Engineer: Let's start with the surface that the binder, a nanobody, covers on its target, conjugal transfer protein TraB from Streptomyces albidoflavus. It is mostly helical, with small and greasy residues through the middle, acids to one side, and a lysine and a threonine towards the other. The chain may be one domain of the protein.

Target sequence: MSTDYSSVQRKLRILAKDMDNAAEDLAMMRRRMKADAGYALVTVDDLADANVSDSYVYLTGEVANQLGAAVTRVRDAQSAAEGGASAARAAGRVHRRKYGELHEIRTARTGSRGKTPKPGFFEE

Starting nanobody sequence: QVQLQESGGGLVQAGGSLRLSCAASGTTISTDIMGWYRQAPGKQREWVAGIWSSGFTNYADFVKGRFTISRDNAKNTVFLQMNSLKPEDTAVYYCNRYNFRRNGGRGPWGKGTQVTVSS

Predicted starting complex, target first:
Amino acid sequence: MSTDYSSVQRKLRILAKDMDNAAEDLAMMRRRMKADAGYALVTVDDLADANVSDSYVYLTGEVANQLGAAVTRVRDAQSAAEGGASAARAAGRVHRRKYGELHEIRTARTGSRGKTPKPGFFEE
Amino acid sequence: QVQLQESGGGLVQAGGSLRLSCAASGTTISTDIMGWYRQAPGKQREWVAGIWSSGFTNYADFVKGRFTISRDNAKNTVFLQMNSLKPEDTAVYYCNRYNFRRNGGRGPWGKGTQVTVSS
Repeated sequence: MSTDYSSVQRKLRILAKDMDNAAEDLAMMRRRMKADAGYALVTVDDLADANVSDSYVYLTGEVANQLGAAVTRVRDAQSAAEGGASAARAAGRVHRRKYGELHEIRTARTGSRGKTPKPGFFEE
Repeated sequence: QVQLQESGGGLVQAGGSLRLSCAASGTTISTDIMGWYRQAPGKQREWVAGIWSSGFTNYADFVKGRFTISRDNAKNTVFLQMNSLKPEDTAVYYCNRYNFRRNGGRGPWGKGTQVTVSS
């Protein structure tokens, strides 16, 4: 079942779409985290100018620093999801190139059609 | 002691460009968050742009893609490329450093560099 031609083609298309959707979600997350990193950094500056306790300024600064680092990690994950989509599509093209003609011949023989197979199905 | 020296300011006509530099001495800044700020006469100092050690950059909304912050770790220097300058950009520009691994908070301010944009 999962190894037949149509099942493999479907699974690769679904994987590619799932990776595209993940990349879009990660892009949105990256934009929100970027905004938060900026607000945190401005907050550090405001707290320092107001002579707030050094330990609170430090903790807020660590939040700002970790948010900026996390933005980079989310960007890397987005790139990986985009690569996954590309790889799934490439795998689908290879699979279709290797097995697609045989599949057309098999469906033509077992189907509800009344026509002979197209020219080229039986060529070497 | 950490010292920051801003340079590259000057008088430029609207639409022109300037590149500001912030040279650091007394420590390396490669692991710090670096920022550019500005203060116009009669206004409070405001954040312009920041660059994290990871290479992440962020900008105030008023920049609108006109400025680019960058860092050269080999020169221990941060830059602000300012394009499409407007009279509203006239201010003293400062850089600052945030060392969040010890006593949290902002490092000392430099003397700044004057940017004047004429109409």

Analyst: Numbering runs sequentially along each chain, not by an antibody scheme. All structures here are modelled, and every verdict on binding comes from a computed estimate of the interface, not from an experiment. In the starting model, the binder's Trp52 and Phe56 cover the target's Ala37 and Gly68, Ile33 and Tyr98 reach Leu41, and Arg106 faces the acids Asp45 and Asp49.

Engineer: The first candidate carries two mutations, threonine 57 to arginine and arginine 106 to aspartate. Thr57 only grazes the target's Lys34, while Arg106 forms salt bridges with Asp45 and Asp49. What happens?

Analyst: A predicted loss, so the parent sequence stays. The model finds no reliable placement for the changed binder. A likely reason is charge: Asp106 would put a negative group near two target acids, and Arg57 a positive one near Lys34.

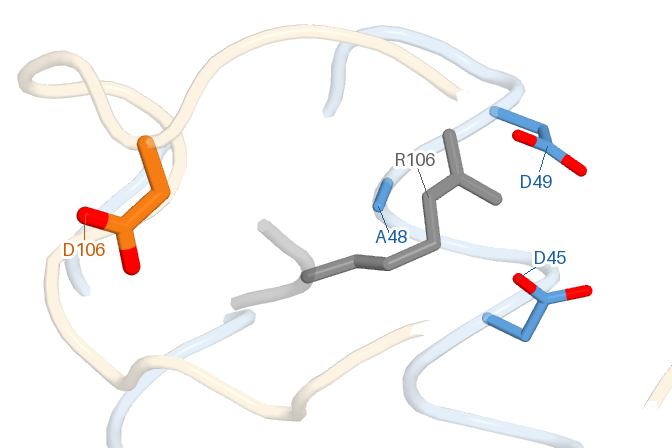
Arginine 106 to aspartate, laid onto the parent pose, near the target's Asp45, Ala48 and Asp49; the old side chain is gray, the new one orange and the target's residues blue. The close-ups each come from a single predicted structure, whose polar contacts are dashed; the text counts only contacts that most of the models share.

Engineer: Next come phenylalanine 56 to glycine, phenylalanine 100 to serine and arginine 106 to lysine. Phe56 packs against the target's Lys34, Ala37, Gly68 and Val71; Phe100 covers Val44, Gly61 and Asn65; Arg106 holds its two acids.

Analyst: Computed binding goes down, and again no trustworthy pose emerges. The parent sequence is unchanged. Two large aromatic side chains disappear at once, which probably costs greasy contact, though the three mutations can't be separated.

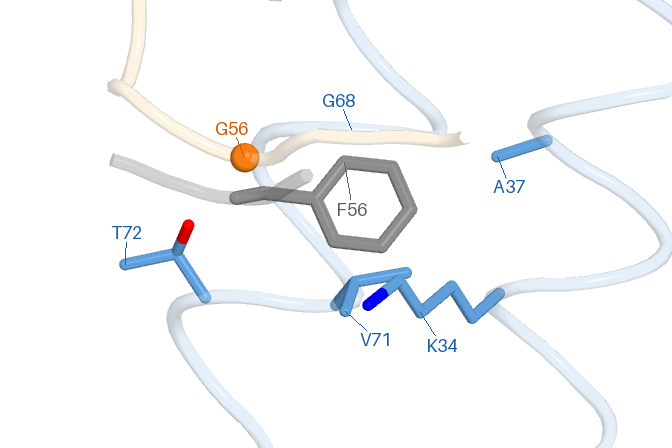
Phenylalanine 56 to glycine, beside the target's Lys34, Ala37, Gly68, Val71 and Thr72.

Engineer: What about phenylalanine 56 to tyrosine, arginine 102 to glutamine and arginine 106 to lysine? Arg102 has no steady contact with the target; the other two residues do the jobs just described.

Analyst: This candidate comes out behind in the prediction and isn't kept. Its placement is too uncertain to yield contacts, so nothing in the model says which mutation is to blame.

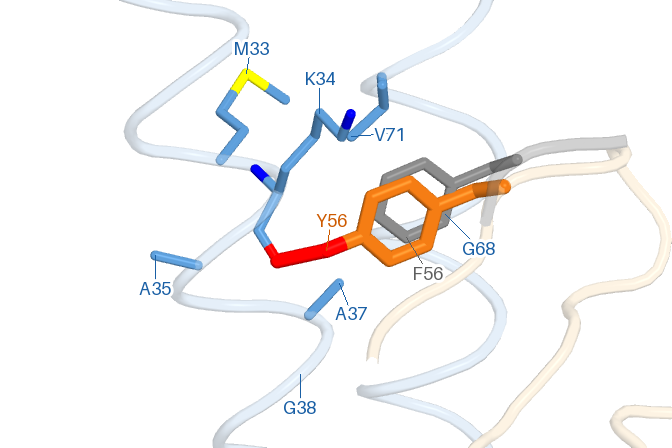
Phenylalanine 56 to tyrosine, with target residues including Lys34, Ala37, Gly68 and Val71.

Engineer: Now three tyrosines: tryptophan 52, phenylalanine 100 and glycine 105 all change to tyrosine. Trp52 packs on the target's Ala37, Leu41, Asn65 and Gly68, and its side chain hydrogen-bonds to the backbone of Ala64. Phe100 covers Val44, Gly61 and Asn65. Gly105 just grazes Val57.

Analyst: The trio is expected to hurt, and the parent sequence stands. No dependable pose is available to read. Tyrosine is smaller than tryptophan, so lost coverage at position 52 may contribute, but the other two changes could matter as well.

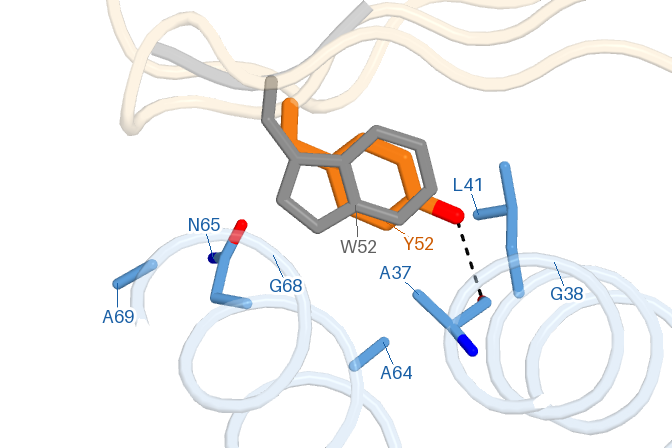
Tryptophan 52 to tyrosine, among target residues including Ala37, Leu41, Ala64, Asn65 and Gly68.

Engineer: Consider isoleucine 33 to lysine with arginine 101 to phenylalanine. Ile33 packs on the target's Leu41 and Asn65, and Arg101 lightly touches Tyr58, Glu62 and Asn65.

Analyst: Computed binding drops, and the model can't place this candidate with confidence. Neither mutation is carried forward. Lysine brings a charge to a spot beside greasy Leu41, a plausible cause; the part played by Phe101 is unclear.

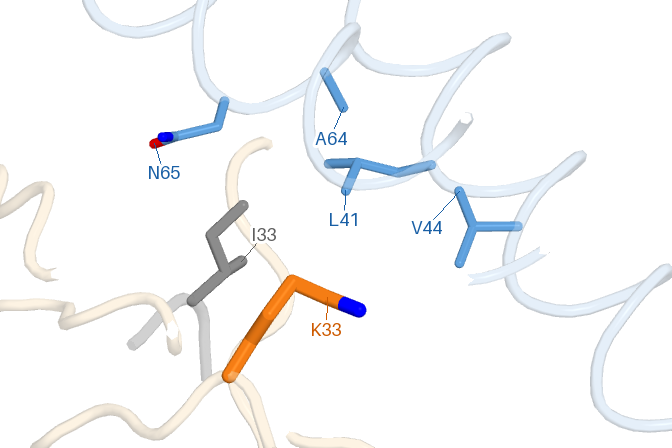
Isoleucine 33 to lysine, near the target's Leu41, Val44, Ala64 and Asn65.

Engineer: The next candidate has isoleucine 33 to leucine, phenylalanine 56 to methionine and phenylalanine 100 to tyrosine. The old residues touch Leu41 and Asn65; Lys34, Ala37, Gly68 and Val71; and Val44, Gly61 and Asn65, respectively.

Analyst: Computed binding stays about level, so the parent sequence is retained. Leu33 keeps Leu41 but not Asn65. Met56 keeps everything except Ala37, and Tyr100 packs on Val44, Val57 and Tyr58. Elsewhere, the binder's Ser54 reaches Ala69 and the backbone of Thr57 hydrogen-bonds to Lys34. All three replacements are still sizeable and largely greasy, which may be why little changes.

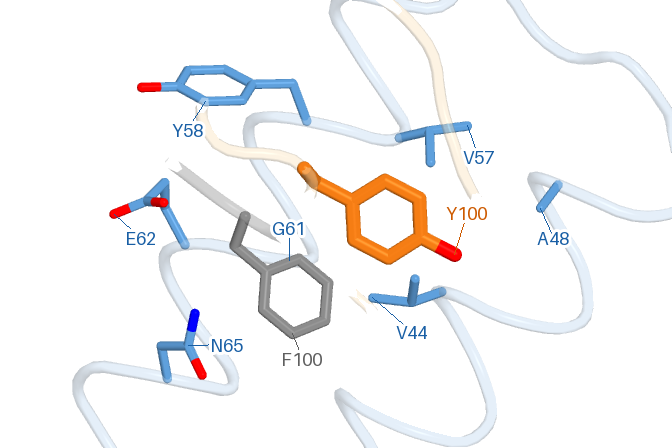
Phenylalanine 100 to tyrosine, with target residues including Val44, Val57, Tyr58, Gly61 and Asn65.

Engineer: Then tryptophan 52 to histidine and serine 54 to arginine. Trp52 covers Ala37, Leu41, Asn65 and Gly68 and bonds to the backbone of Ala64. Ser54 packs on and hydrogen-bonds to the target's Thr72.

Analyst: A predicted loss; both mutations are dropped. There is no firm pose to examine. Histidine is smaller and more polar than tryptophan, a poor match for a mostly greasy patch, but Arg54 may share the blame.

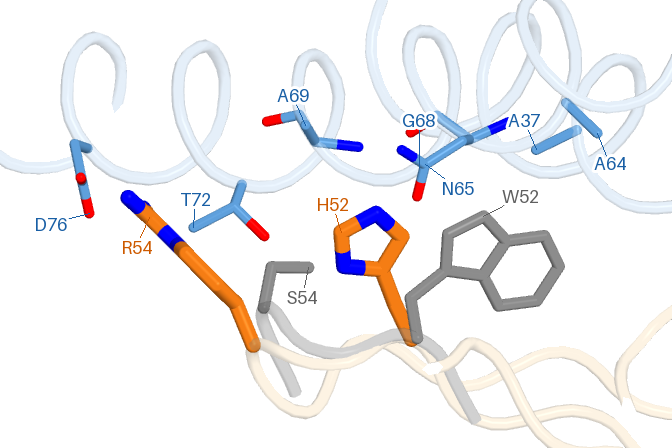
Tryptophan 52 to histidine and serine 54 to arginine, laid onto the parent pose, near target residues including Ala37, Ala64, Gly68 and Thr72.

Engineer: Try asparagine 58 to valine, arginine 101 to lysine and arginine 106 to lysine. Asn58 packs on the target's Lys34 and bonds to its backbone, Arg101 makes only light contacts, and Arg106 has its salt bridges to Asp45 and Asp49.

Analyst: This one comes out ahead in the prediction, and all three mutations enter the parent sequence. Val58 now packs on Gly38, Lys101 brushes Tyr58, and Lys106 packs on Ala48 without a salt bridge. Trp52 adds contact with Ala64, while Ser54 loses its bond to Thr72. Since several polar contacts vanish, the contacts alone don't explain the gain.

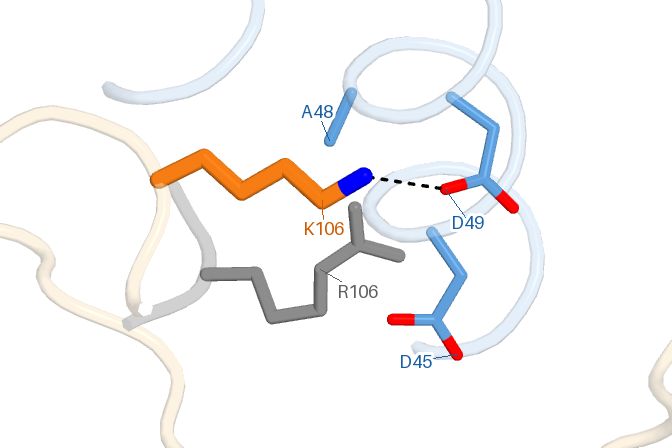
Arginine 106 to lysine, near the target's Asp45, Ala48 and Asp49.

Engineer: From that parent, threonine 57 to serine, tyrosine 98 to valine and asparagine 103 to glycine. Thr57 grazes Lys34. Tyr98 packs on the target's Leu41, Val44 and Asp45 and hydrogen-bonds to Asp45. Asn103 has no steady contact.

Analyst: Computed binding goes up, and the set is carried forward. Val98 keeps Leu41 and Val44 but gives up Asp45, Ser57 still grazes Lys34, and Gly103 lightly meets the target's Asp54. The binder's Val58 also packs on Lys34 now. A greasy valine suits Leu41 and Val44, though its share of the gain isn't isolated.

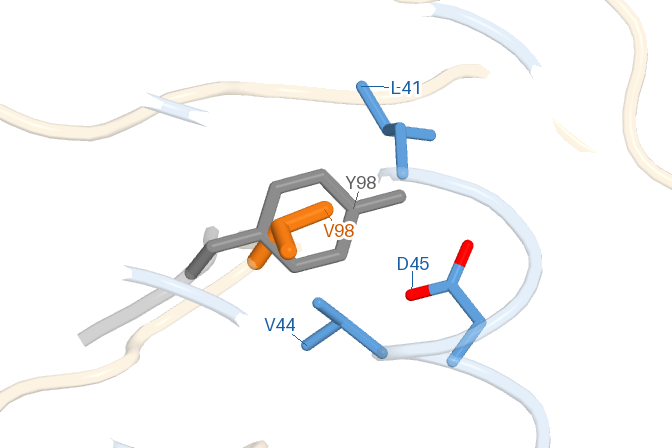
Tyrosine 98 to valine, beside the target's Leu41, Val44 and Asp45.

Engineer: Next, serine 54 to aspartate and asparagine 99 to glycine. In the current parent, Ser54 has no steady contact, and Asn99 only touches Val57 lightly.

Analyst: The pair is expected to help and joins the parent sequence. The binder's Asp54 hydrogen-bonds to the target's Thr72, and Gly99 makes light contacts with Val44, Asp45 and Val57. The new polar partner for Thr72 is a reasonable explanation, with Gly99's contribution unresolved.

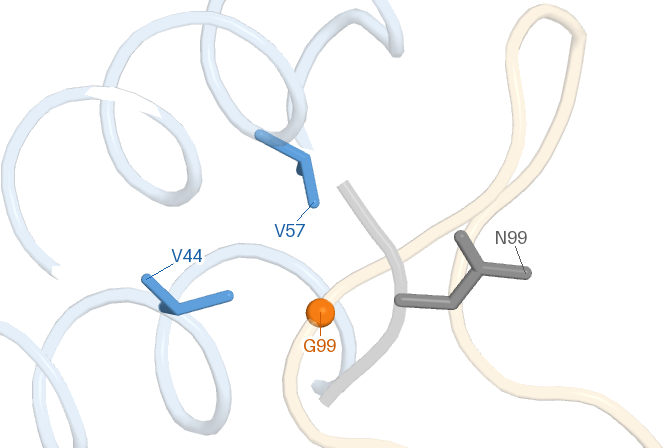
Asparagine 99 to glycine, near the target's Val44 and Val57.

Engineer: What do glycine 50 to valine and phenylalanine 56 to threonine do? Gly50 lightly touches Leu41; Phe56 still packs on Lys34, Ala37, Gly68 and Val71.

Analyst: A large predicted loss, and the parent sequence holds. The model no longer commits to a binding pose. Threonine is much smaller and more polar than phenylalanine, which probably hurts, while valine adds bulk where there was none. Their effects can't be split.

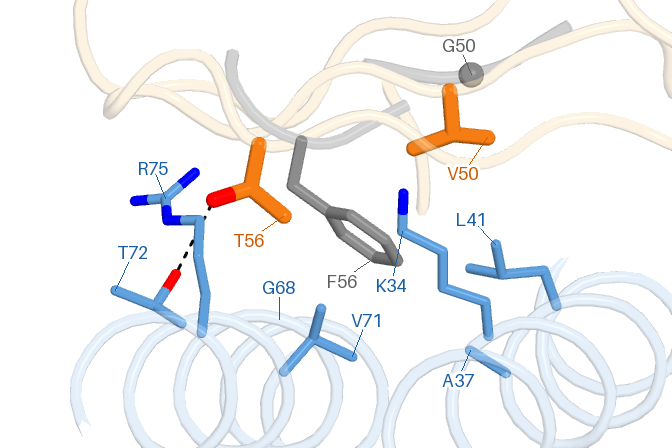
Phenylalanine 56 to threonine and glycine 50 to valine, near target residues including Lys34, Ala37, Leu41, Gly68 and Val71.

Engineer: Now phenylalanine 56 to leucine with glycine 105 to histidine. Phe56 has the same four partners, and Gly105 grazes the target's Ala48.

Analyst: No real change is predicted, so neither mutation is adopted. Leu56 keeps Lys34, Gly68 and Val71 but loses Ala37; His105 has no steady contact, and Val98 picks up Asp45. Leucine is still greasy and fairly large, which may explain the tolerance.

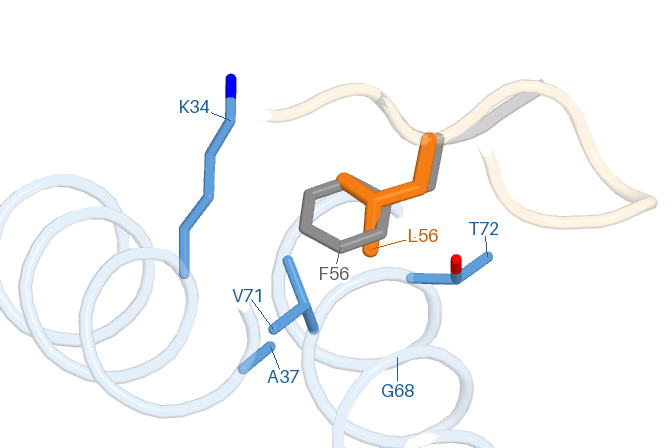
Phenylalanine 56 to leucine, with the target's Lys34, Ala37, Gly68, Val71 and Thr72.

Engineer: Take tryptophan 52 to tyrosine and valine 98 to isoleucine. Trp52 packs on Ala37, Leu41, Ala64, Asn65 and Gly68 and bonds to the backbone of Ala64. Val98 packs on Leu41 and Val44.

Analyst: The candidate falls behind in the prediction, leaving the parent sequence as it was. Tyr52 keeps the bond to Ala64 but loses Ala37 and Asn65. Ile98 touches the same residues as valine. Ile33 also loses Ala64 and Asn65, and Trp47 loses Leu41. The smaller ring at 52 probably covers less, though isoleucine isn't cleared.

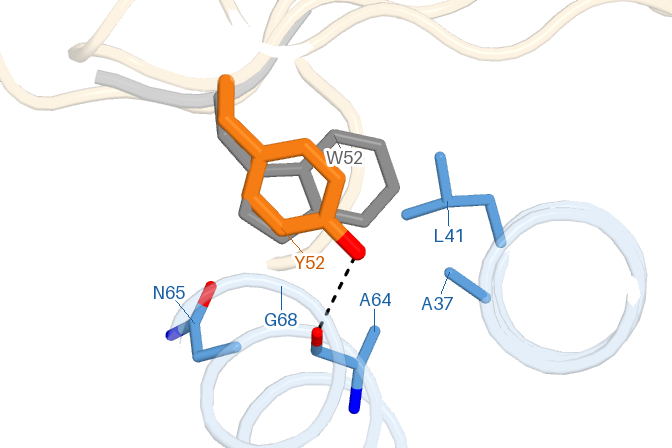
Tryptophan 52 to tyrosine, near the target's Ala37, Leu41, Ala64, Asn65 and Gly68.

Engineer: Then phenylalanine 100 to tyrosine and lysine 106 to arginine. Phe100 now packs only on Gly61, and Lys106 has a salt bridge with Asp45.

Analyst: Computed binding is essentially flat, and the parent sequence keeps Phe100 and Lys106. Tyr100 brushes Val57 and Tyr58, while Arg106 bridges both Asp45 and Asp49. Lysine and arginine are both positive, which fits their similar standing beside these acids.

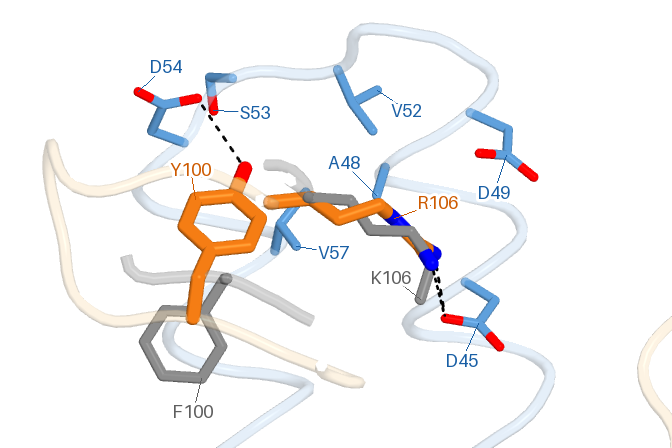
Phenylalanine 100 to tyrosine and lysine 106 to arginine, near target residues including Asp45, Asp49 and Val57.

Engineer: How about threonine 31 to asparagine and lysine 101 to asparagine? Neither old residue has a steady contact with the target.

Analyst: A predicted gain, and both are carried forward. The side chain of Asn101 hydrogen-bonds to the backbone of Asp45 and packs on that residue. The binder's Arg102 gains a salt bridge with the target's Asp54 and a bond to the backbone of Val52, while Lys106 loses its salt bridge. The new polar contacts likely outweigh that loss. Asn31 still touches nothing, so its role is unexplained.

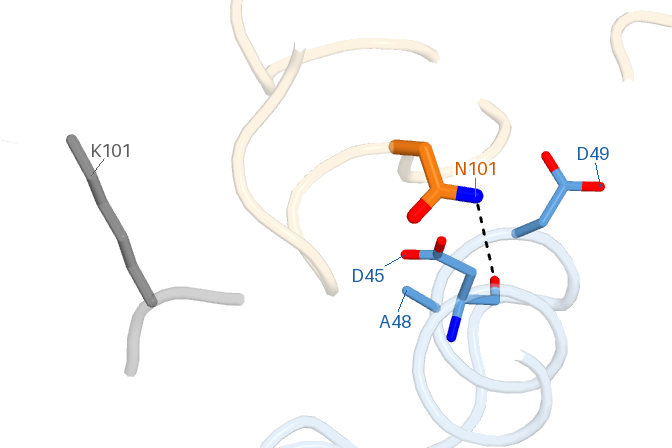
Lysine 101 to asparagine, with the old binder laid onto the new pose, near the target's Asp45, Ala48 and Asp49.

Engineer: Next, tryptophan 52 to leucine and phenylalanine 56 to tyrosine. Trp52 covers Ala37, Leu41, Ala64 and Gly68 and bonds to the backbone of Ala64; Phe56 retains its four partners.

Analyst: Computed binding falls sharply, and the parent sequence stays. The binder shifts on the target. Leu52 only grazes Leu41 and Gly68, and Tyr56 keeps just Lys34. The binder's Asp54 loses Thr72, and Asn101 loses its bond to Asp45. Leucine lacks tryptophan's size and its hydrogen-bonding group, a likely part of the damage.

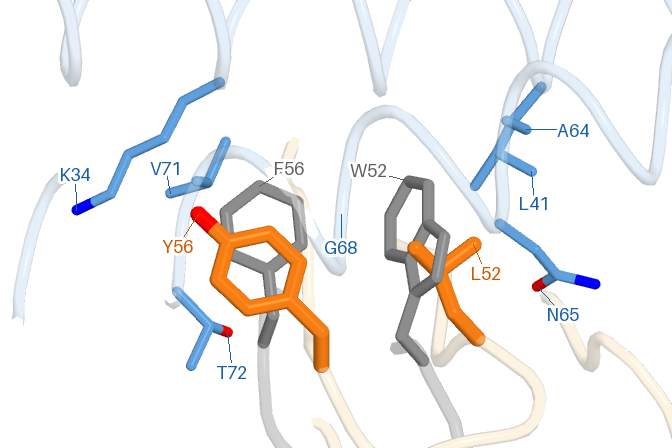
Tryptophan 52 to leucine and phenylalanine 56 to tyrosine, near target residues including Lys34, Leu41, Ala64, Gly68 and Val71.

Engineer: And asparagine 101 to tyrosine with glycine 103 to asparagine? Asn101 bonds to the backbone of Asp45, and Gly103's own backbone hydrogen-bonds to the target's Asn51.

Analyst: The pair is expected to hurt and is left out. Tyr101 only skims Asp45, Ala48 and Asp54, Asn103 has no steady contact, and Arg102 loses its bond to Val52. The lost hydrogen bonds are a sensible explanation, but the two mutations aren't separable.

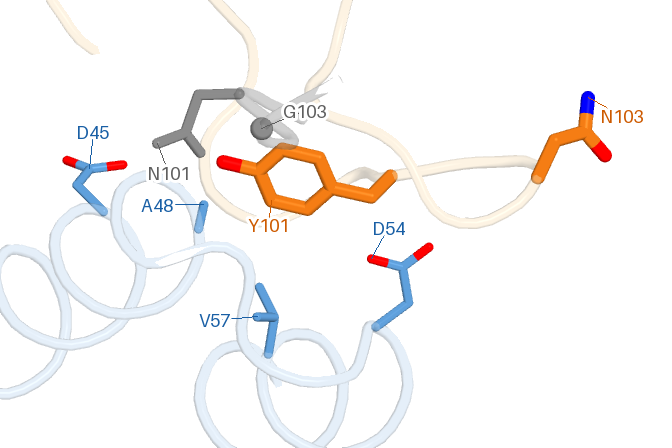
Asparagine 101 to tyrosine and glycine 103 to asparagine, with the old binder laid onto the new pose, near the target's Asp45, Ala48, Asp54 and Val57.

Engineer: Which sequence is the overall best?

Analyst: The parent sequence that took in asparagine 31 and asparagine 101. It is predicted to bind far better than the starting design, with moderate confidence in the modelled interface.

Best predicted sequence: QVQLQESGGGLVQAGGSLRLSCAASGTTISNDIMGWYRQAPGKQREWVAGIWSDGFSVYADFVKGRFTISRDNAKNTVFLQMNSLKPEDTAVYYCNRVGFNRGGGKGPWGKGTQVTVSS

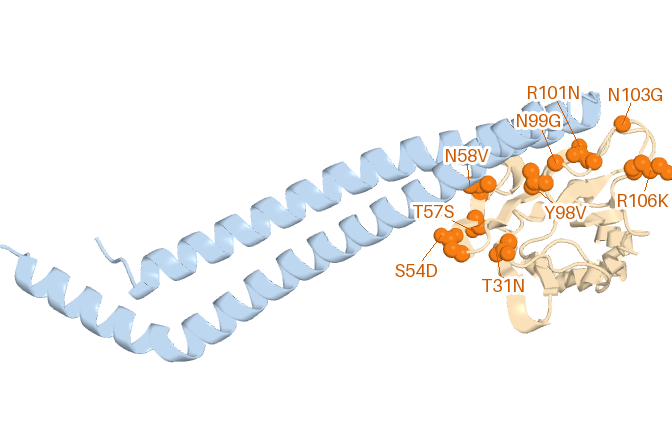
The whole final complex, target pale blue and binder pale orange, with side chains that differ from the start as orange spheres.

Engineer: So what does this target want from a binder?

Analyst: The predictions favor a large aromatic at binder position 52: tryptophan covers Ala37, Leu41, Ala64 and Gly68, and every candidate replacing it falls behind, always alongside other mutations. Position 56 wants a bulky, greasy side chain. Phenylalanine stays, leucine and methionine appear in candidates that hold level, and glycine, threonine and tyrosine appear only in losing ones. Position 33 also favors a greasy residue, and a lysine there is best avoided.

Towards the acids, position 106 should be positive, with lysine and arginine both workable and aspartate a risk. Valine at 98 suits Leu41 and Val44. Asparagine at 101 can bond to the backbone of Asp45, while Arg102 can pair with the target's Asp54. Glycine at 103 looks better than asparagine, and aspartate at 54 gives Thr72 a polar partner. Because mutations always arrive in groups, these are preferences to test one at a time, not settled rules.